The target, a bacterial alkyl hydroperoxide reductase subunit C/thiol-specific antioxidant domain-containing protein: MIYKNEEFDLIDEFIDIGYMAEDIEVKDLDDKDLLVKKSNEKRTIQIFLSFPNYEEFKDEINFFDEFINSAKVDISTYLIFDKKINTPKFKKLITIFDTNEDFASLYGTKIVNGKYENCLTKALFIIGKDGAIYHIDMPTNLEKEFNLDVVRVELNRAYQSYTGVGCH

The starting design, a 76-residue minibinder: HRRFRDRTERERLLVELKRLAREYVNQLGGEPGRKDLLRFIKAQIEFMDEEELRREIEELKRIIRELDELERRRRQ

The two are predicted to dock like this:
Amino acid sequence: MIYKNEEFDLIDEFIDIGYMAEDIEVKDLDDKDLLVKKSNEKRTIQIFLSFPNYEEFKDEINFFDEFINSAKVDISTYLIFDKKINTPKFKKLITIFDTNEDFASLYGTKIVNGKYENCLTKALFIIGKDGAIYHIDMPTNLEKEFNLDVVRVELNRAYQSYTGVGCH
Amino acid sequence: HRRFRDRTERERLLVELKRLAREYVNQLGGEPGRKDLLRFIKAQIEFMDEEELRREIEELKRIIRELDELERRRRQ
């Protein structure tokens, strides 16, 4: 793993595409406890999206918020940081804080050494309505932006695999 | 709860190669069957010894750098 010419390592990864996702206990912007379940009551497709911090990645984060806001279907998209920080309120992104390290340990996203030790790496997980993991993207170079064309294809596949229809 | 320093060298190389394989497959875009390709690659990796893992890691890093360079040149 590399960012700005610095190498680092991640915690062990135990989760994979085709596995059931894991529920996580997190904090919201109001410092209230929240249980994010792998299959929510609305039965939406979910995205877990993490970055090491907001300030260095804010352009990509805001672009991702606009991407989700333009979607014709309801997608529950969680923006995850390791600790409580200040972010703007987004149109669609739901900011949560992994203060219990549930996301870090269960999804293998914790940086374990280097300048960004204990932060979450840049990662994207697509969780289908059934709670299964359909897509994982954890770039080995954190300067590389997520490919939103790939994300769009994978969101469509996750949607179709449950309902048998396209964008509904 | 596993500590990073408790990993054998082979286990660390295995994790690194699996992550690189996922990144490579993700760069194939929306190609049909790429999820099945990734599952197949990960299964083959489990049978590699440490020497094979080191060789494949270096080759896959080279391929990913070349793909990244081609993408940068196309944007110019």
């Amino acid at each position: 793993m590399i960012y700005k010419n610095e190498e680092f390592d991640l915690i062990d990864e135990f989760i994979d595409i085709g596995y059931m996702a894991e529920d996580i206990e997190v904090k919201d912007l109001d410092d209230k406890d929240l249980l994010v379940k792998k299959s929510n009551e609305k039965r939406t497709i979910q995205i877990f999206l993490s970055f090491p911090n907001y300030e260095e990645f804010k352009d990509e984060i805001n672009f991702f918020d606009e991407f989700i806001n333009s979607a014709k279907v309801d997608i529950s998209t969680y923006l995850i940081f390791d600790k409580k920080i200040n972010t703007p309120k987004f149109k669609k992104l739901i900011t949560i804080f992994d203060t219990n390290e549930d996301f870090a340990s269960l999804y293998g996203t914790k940086i374990v050494n280097g300048k960004y030790e204990n932060c979450l790496t840049k990662a994207l997980f697509i969780i289908g309505k059934d709670g299964a993991i359909y897509h994982i993207d954890m770039p080995t170079n954190l300067e590389k932006e997520f490919n939103l064309d790939v994300v769009r294809v994978e969101l469509n596949r996750a949607y179709q695999s449950y309902t048998g229809v396209g964008c509904h | 709860h596993r500590r990073f320093r408790d990993r054998t060298e082979r286990e660390r190389l295995l994790v690194e190669l699996k992550r690189l394989a996922r990144e490579y497959v993700n760069q194939l875009g929306g190609e049909p069957g790429r999820k099945d390709l990734l599952r197949f690659i990960k299964a083959q990796i489990e049978f590699m010894d440490e020497e094979e893992l080191r060789r494949e890691i270096e080759e896959l890093k080279r391929i990913i750098r070349e793909l990244d360079e081609l993408e940068r040149r196309r944007r110019q």

The site spans the target's acidic loop from Leu10 to Ile17, a strand around Ile136, the loop after it, and a helix bearing Glu154 and Arg157. All structures and mutation effects here are inferred from a computer model, not measured.

## Mutant 1

What do the binder mutations Glu23→Gln and Gly30→Ile do? Glu23, in helix 1, hydrogen-bonds to target Thr140, and the backbone of loop residue Gly30 bonds to target Arg157.

Prediction: The pair is expected to enhance affinity and becomes the working design. The binder shifts, setting Gln23 against target Pro139 and Thr140 while Ile30 grazes Val150 and Val153. A greasy side chain may suit those valines, but neither mutation is tested alone.

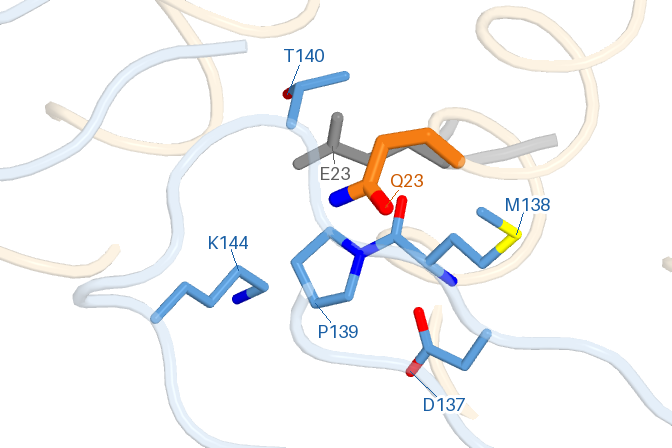
Glu23→Gln near target Pro139 and Thr140, with the old side chain gray, the new one orange and target residues blue. The close-ups each come from a single predicted structure, whose polar contacts are dashed; the text counts only contacts that most of the models share.

## Mutant 2

How do Val15→Phe and Lys18→Tyr fare? Both original helix 1 residues rest against target Phe14.

Prediction: The mutant comes out far behind, with no reliable placement on the target. Two added rings may crowd Phe14.

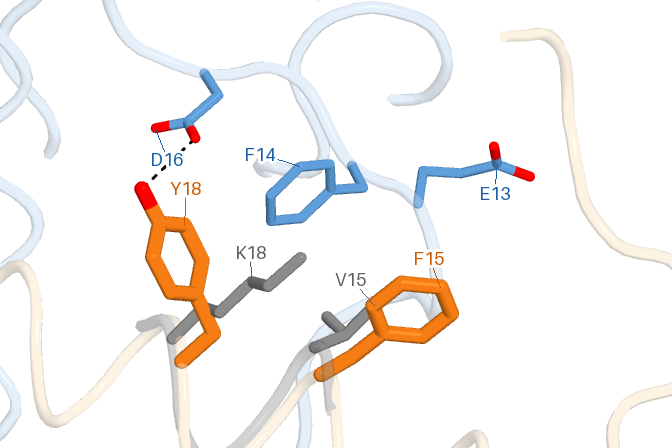
Val15→Phe and Lys18→Tyr beside target Glu13, Phe14 and Asp16.

## Mutant 3

What follows from Phe4→Leu and Asn26→Leu? Phe4, in the N-terminal loop, brushes target Glu13, while Asn26 in helix 1 hydrogen-bonds to the backbone of target Ile136.

Prediction: Affinity is expected to fall sharply, and the binding mode becomes uncertain. Leucine's side chain cannot replace the bond to Ile136, a plausible cause.

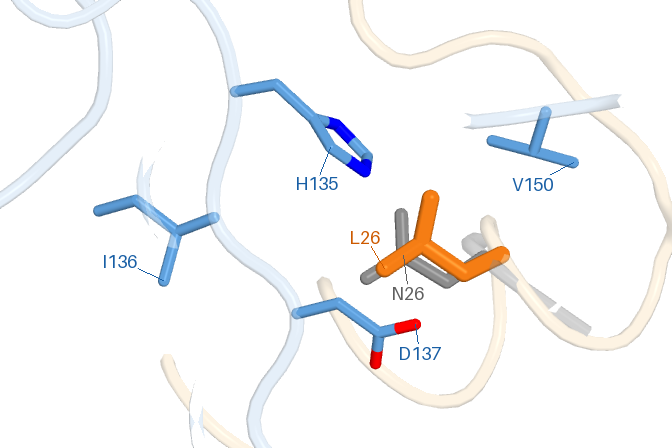
Leu26 overlaid on the earlier pose, near target His135, Ile136 and Asp137.

## Mutant 4

What if Phe4→Leu is paired with Lys35→His? Phe4 has only its light contact with target Glu13, and Lys35 in helix 2 forms a salt bridge with target Glu154.

Prediction: This version comes out ahead, and both mutations are kept. Leu4 makes no lasting contact, while His35 hydrogen-bonds to target Glu154 and Arg157. Histidine can donate and accept bonds, which may suit these oppositely charged neighbors. Since Leu4 is tolerated here, Leu26 probably caused the previous loss.

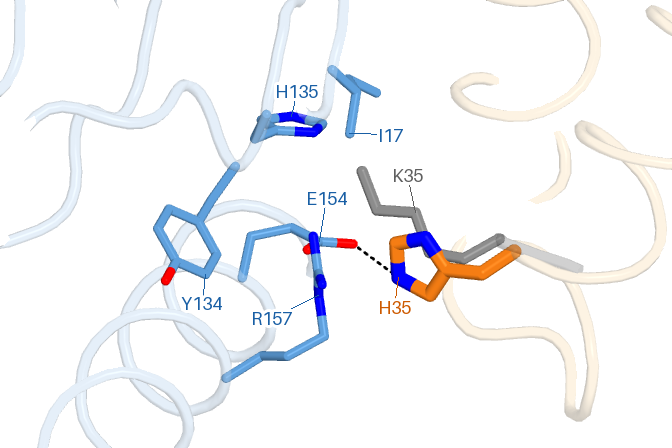
Lys35→His beside target Glu154 and Arg157.

## Mutant 5

What is the effect of Arg2→Asp, Arg3→Lys and Arg19→Lys? In the N-terminal loop, Arg2 skims target Leu106 and Arg3 has no regular partner. Arg19 in helix 1 lies against target Leu10.

Prediction: Modelled affinity drops steeply, leaving no dependable pose. Asp2 may be unwelcome near an acidic surface, but the contacts single out no cause.

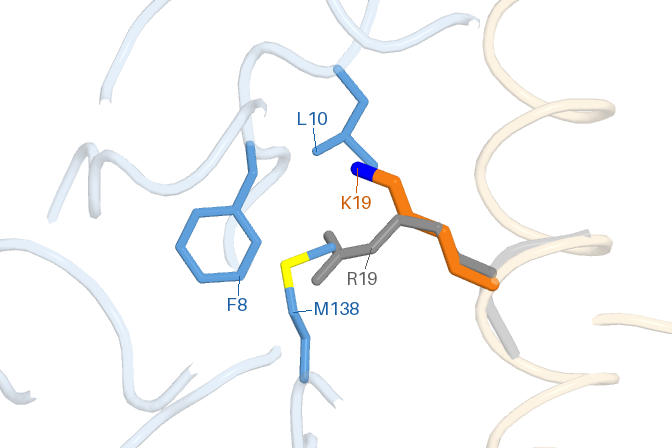
Lys19 overlaid on the earlier pose, near target Phe8, Leu10 and Met138.

## Mutant 6

Where do Arg7→Trp, Gln27→Asp and Gly29→Val lead? Loop residue Arg7 contacts target Phe14, Gln27 in helix 1 meets Lys144, and Gly29 in the following loop grazes Val150.

Prediction: The trio falls well behind, and the model cannot dock it with confidence. Lost positive charge or a stiffened turn could be responsible.

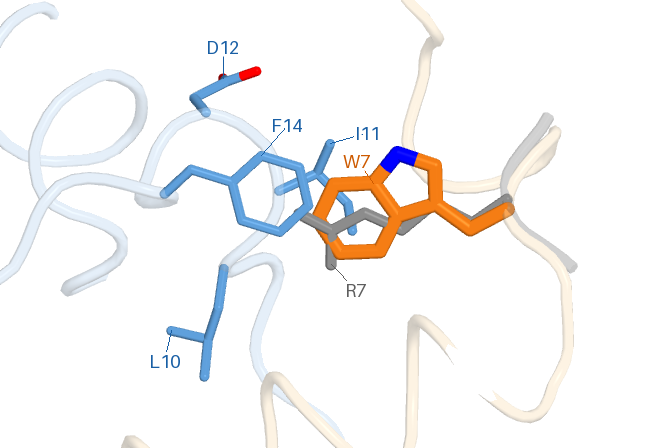
Trp7 overlaid on the earlier pose, near target Asp12 and Phe14.

## Mutant 7

How do Arg19→Met, Asn26→Met and Arg34→Asn compare? Arg19 touches target Leu10, Asn26 bonds to the Ile136 backbone, and Arg34 in helix 2 pairs with Glu154.

Prediction: A large reduction in affinity is expected, with no trustworthy complex. Giving up both a hydrogen bond and a salt bridge may be too costly.

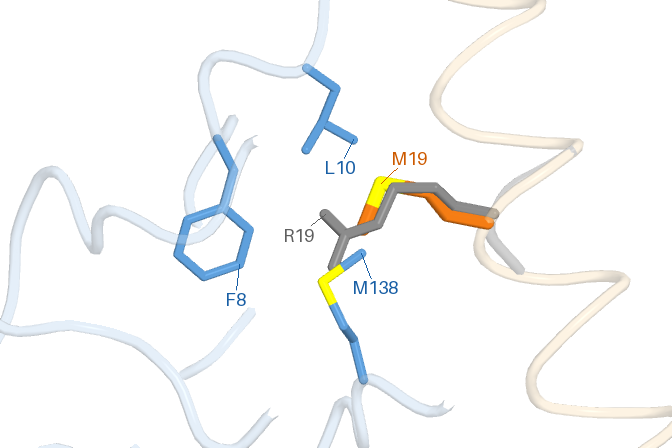
Met19 overlaid on the earlier pose, near target Phe8, Leu10 and Met138.

## Mutant 8

What about Val15→Ser and Ile64→Met? Val15 now lacks a consistent partner, and Ile64 in helix 3 just reaches target Thr140.

Prediction: The mutant trails badly and its position is unresolved. Such faint contacts do not explain the loss, though serine might weaken helix 1.

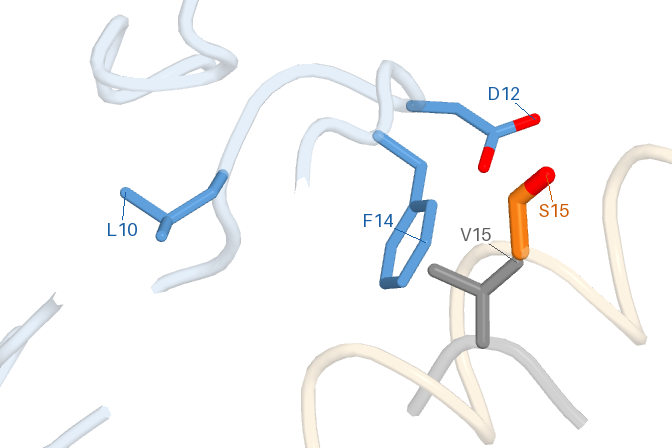
Val15→Ser near target Leu10, Asp12 and Phe14.

## Mutant 9

What happens with Arg7→Lys and Asn26→Gly? Arg7 leans on target Phe14, and Asn26 bonds to the Ile136 backbone.

Prediction: Computed affinity is greatly reduced, and no clear pose emerges. Lysine preserves the charge, whereas glycine removes the bond and tends to loosen helices, making it the likelier cause.

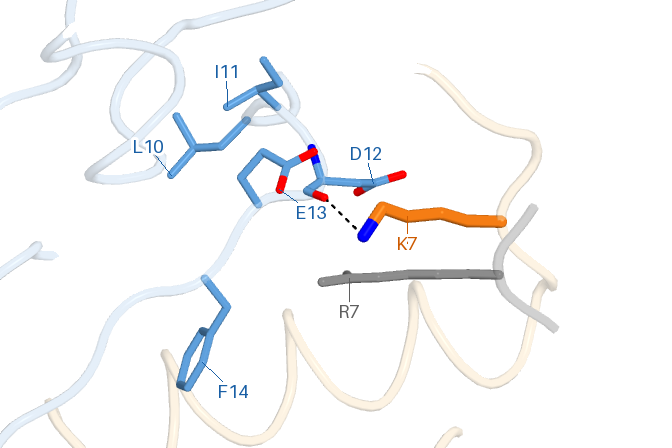
Arg7→Lys beside target Asp12, Glu13 and Phe14.

## Mutant 10

What comes of the reversions Leu4→Phe and Gln23→Glu? Leu4 has no stable contact. Gln23 now touches target Pro139 and hydrogen-bonds to Asp137 and the Met138 backbone.

Prediction: The result is about level, so the working design stays. Phe4 also finds no partner, and Glu23 bonds to target Thr140 instead. One set of polar contacts seems to substitute for another.

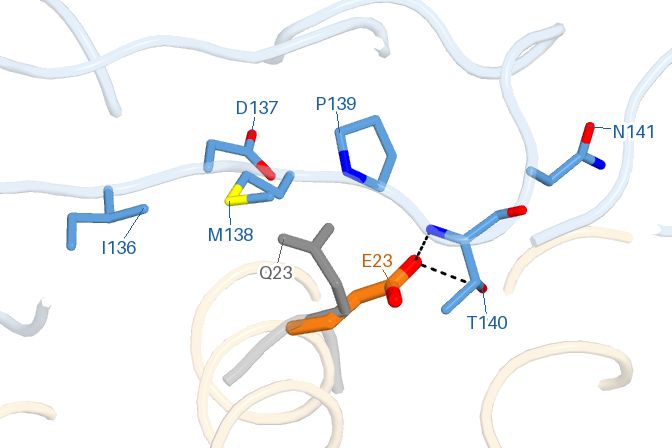
Gln23→Glu near target Asp137, Met138, Pro139 and Thr140.

## Mutant 11

What do Arg19→Lys and Gln27→Tyr do together? Arg19 sits against target Leu10, and Gln27 against Lys144.

Prediction: Enhanced affinity is expected, and both are carried forward. Lys19 touches target Phe14 and bonds to the Glu13 backbone. Tyr27 keeps the Lys144 contact, perhaps offering it a broader surface. Either could account for the gain, and Lys19 alone seems an unlikely cause of mutant 5's decline.

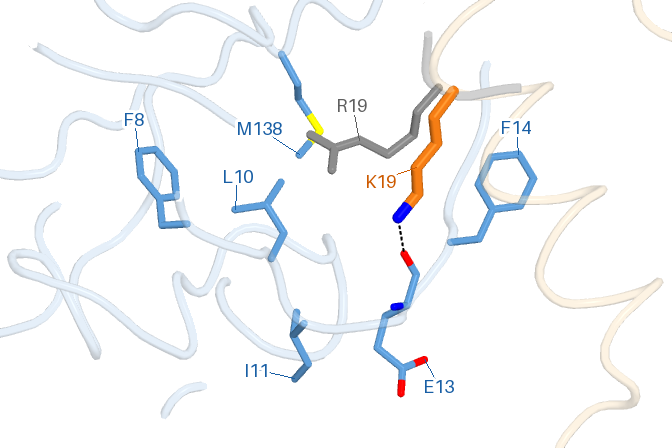
Arg19→Lys near target Leu10, Glu13 and Phe14.

## Mutant 12

How do Arg7→Val, Arg22→Lys and His35→Arg perform? Arg7 brushes target Asp12 and Glu13. Arg22 in helix 1 pairs with Asp16, bonds to the Ile15 backbone and touches Ile136. His35 engages Glu154 and Arg157.

Prediction: They come out far behind, without a credible docking. Lysine may not reproduce all of Arg22's contacts, and Arg35 could repel target Arg157.

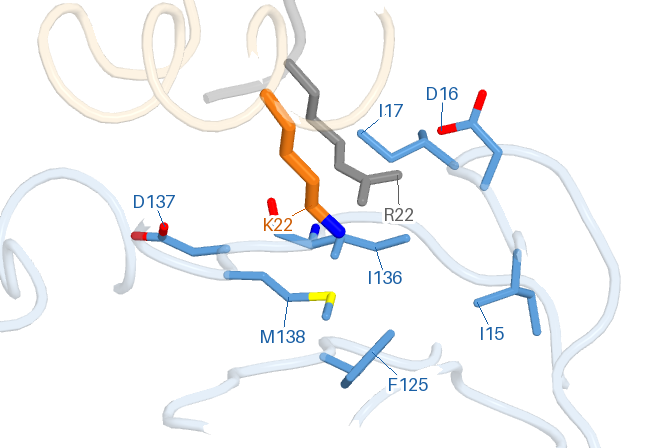
Lys22 overlaid on the earlier pose, near target Ile15, Asp16 and Ile136.

## Mutant 13

What results from Lys19→Val and Gln23→Ile? Lys19 meets target Phe14 and bonds to the Glu13 backbone, while Gln23 rests on Pro139 and Thr140.

Prediction: Much weaker binding is expected, with the placement in doubt. Both replacements branch close to the backbone and lack polar tips, probably a poor match for these loops.

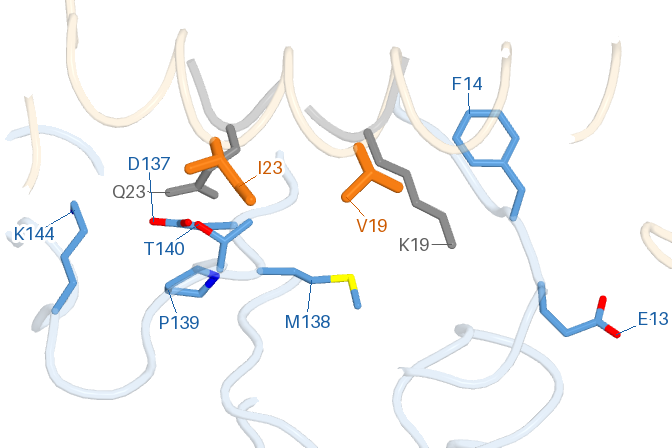
Val19 and Ile23 overlaid on the earlier pose, near target Phe14 and Thr140.

## Mutant 14

What about Gln23→Met and Asp68→Thr? Gln23 contacts target Pro139 and Thr140, and Asp68 in helix 3 touches Asn141.

Prediction: The pair loses heavily, yielding no convincing complex. Position 23 may need a polar group, although Thr68 could also be responsible.

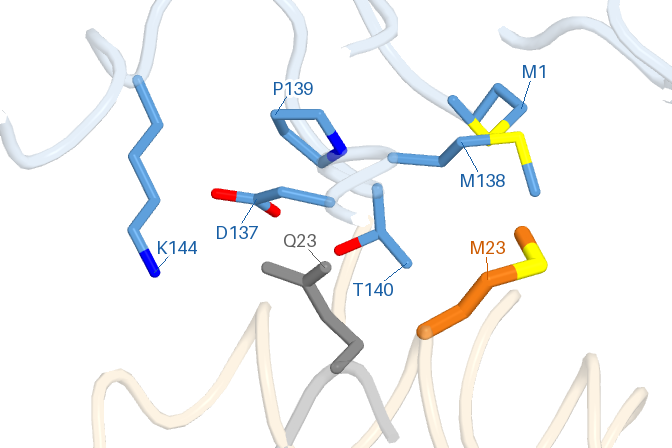
Gln23→Met near target Met138, Pro139 and Thr140.

## Mutant 15

How do Arg7→Lys, Val15→Ile and Lys19→Arg fare? Arg7 skims target Asp12 and Glu13. Val15 and Lys19 touch Phe14, and Lys19 also bonds to the Glu13 backbone.

Prediction: The mutant comes out ahead and becomes the working design. Lys7 forms a salt bridge with target Glu13 and bonds to the Asp12 backbone, while Ile15 contacts Asp12 and Phe14. Arg19 touches Leu10 and Phe14 and bonds to the backbones of Ile11, Glu13 and Gly108. Together they appear to fit this loop more closely, though their shares cannot be separated.

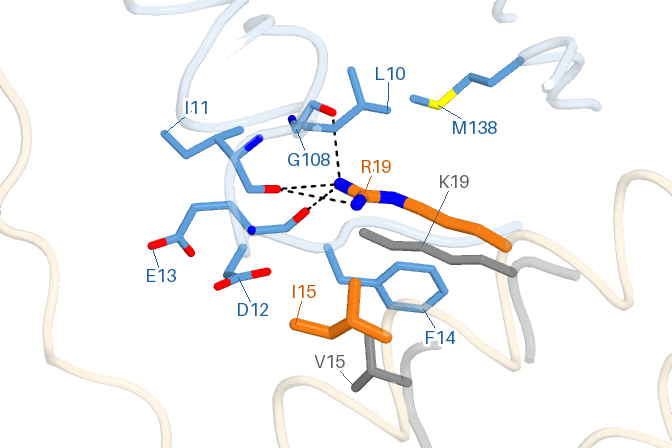
Lys19→Arg and Val15→Ile near target Leu10, Ile11, Glu13, Phe14 and Gly108.

## What the predictions favor

Mutant 15 is the best design overall, with a confidently modelled interface and far higher predicted affinity than the start: HRRLRDKTERERLLIELKRLARQYVNYLGIEPGRHDLLRFIKAQIEFMDEEELRREIEELKRIIRELDELERRRRQ

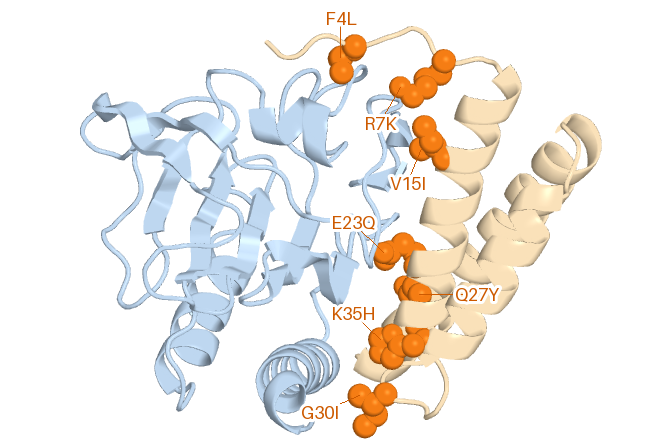
The final complex, target pale blue and binder pale orange, with side chains that differ from the start as orange spheres.

Along the target's acidic loop, the predictions favor positive binder residues at 7, 19, 22 and 42, and a modest hydrophobic one at 15 beside target Phe14. In the middle, they favor Asn26 for the backbone of target Ile136, glutamine or glutamate at 23, and Tyr27 against Lys144. At the target's helix, Ile30 covers the valines, Arg34 pairs with Glu154, and His35 links Glu154 and Arg157.

They argue against replacing Asn26, putting nonpolar residues at 19 or 23, and adding rings at both 15 and 18. Every mutant changes several positions, so each preference remains an inference.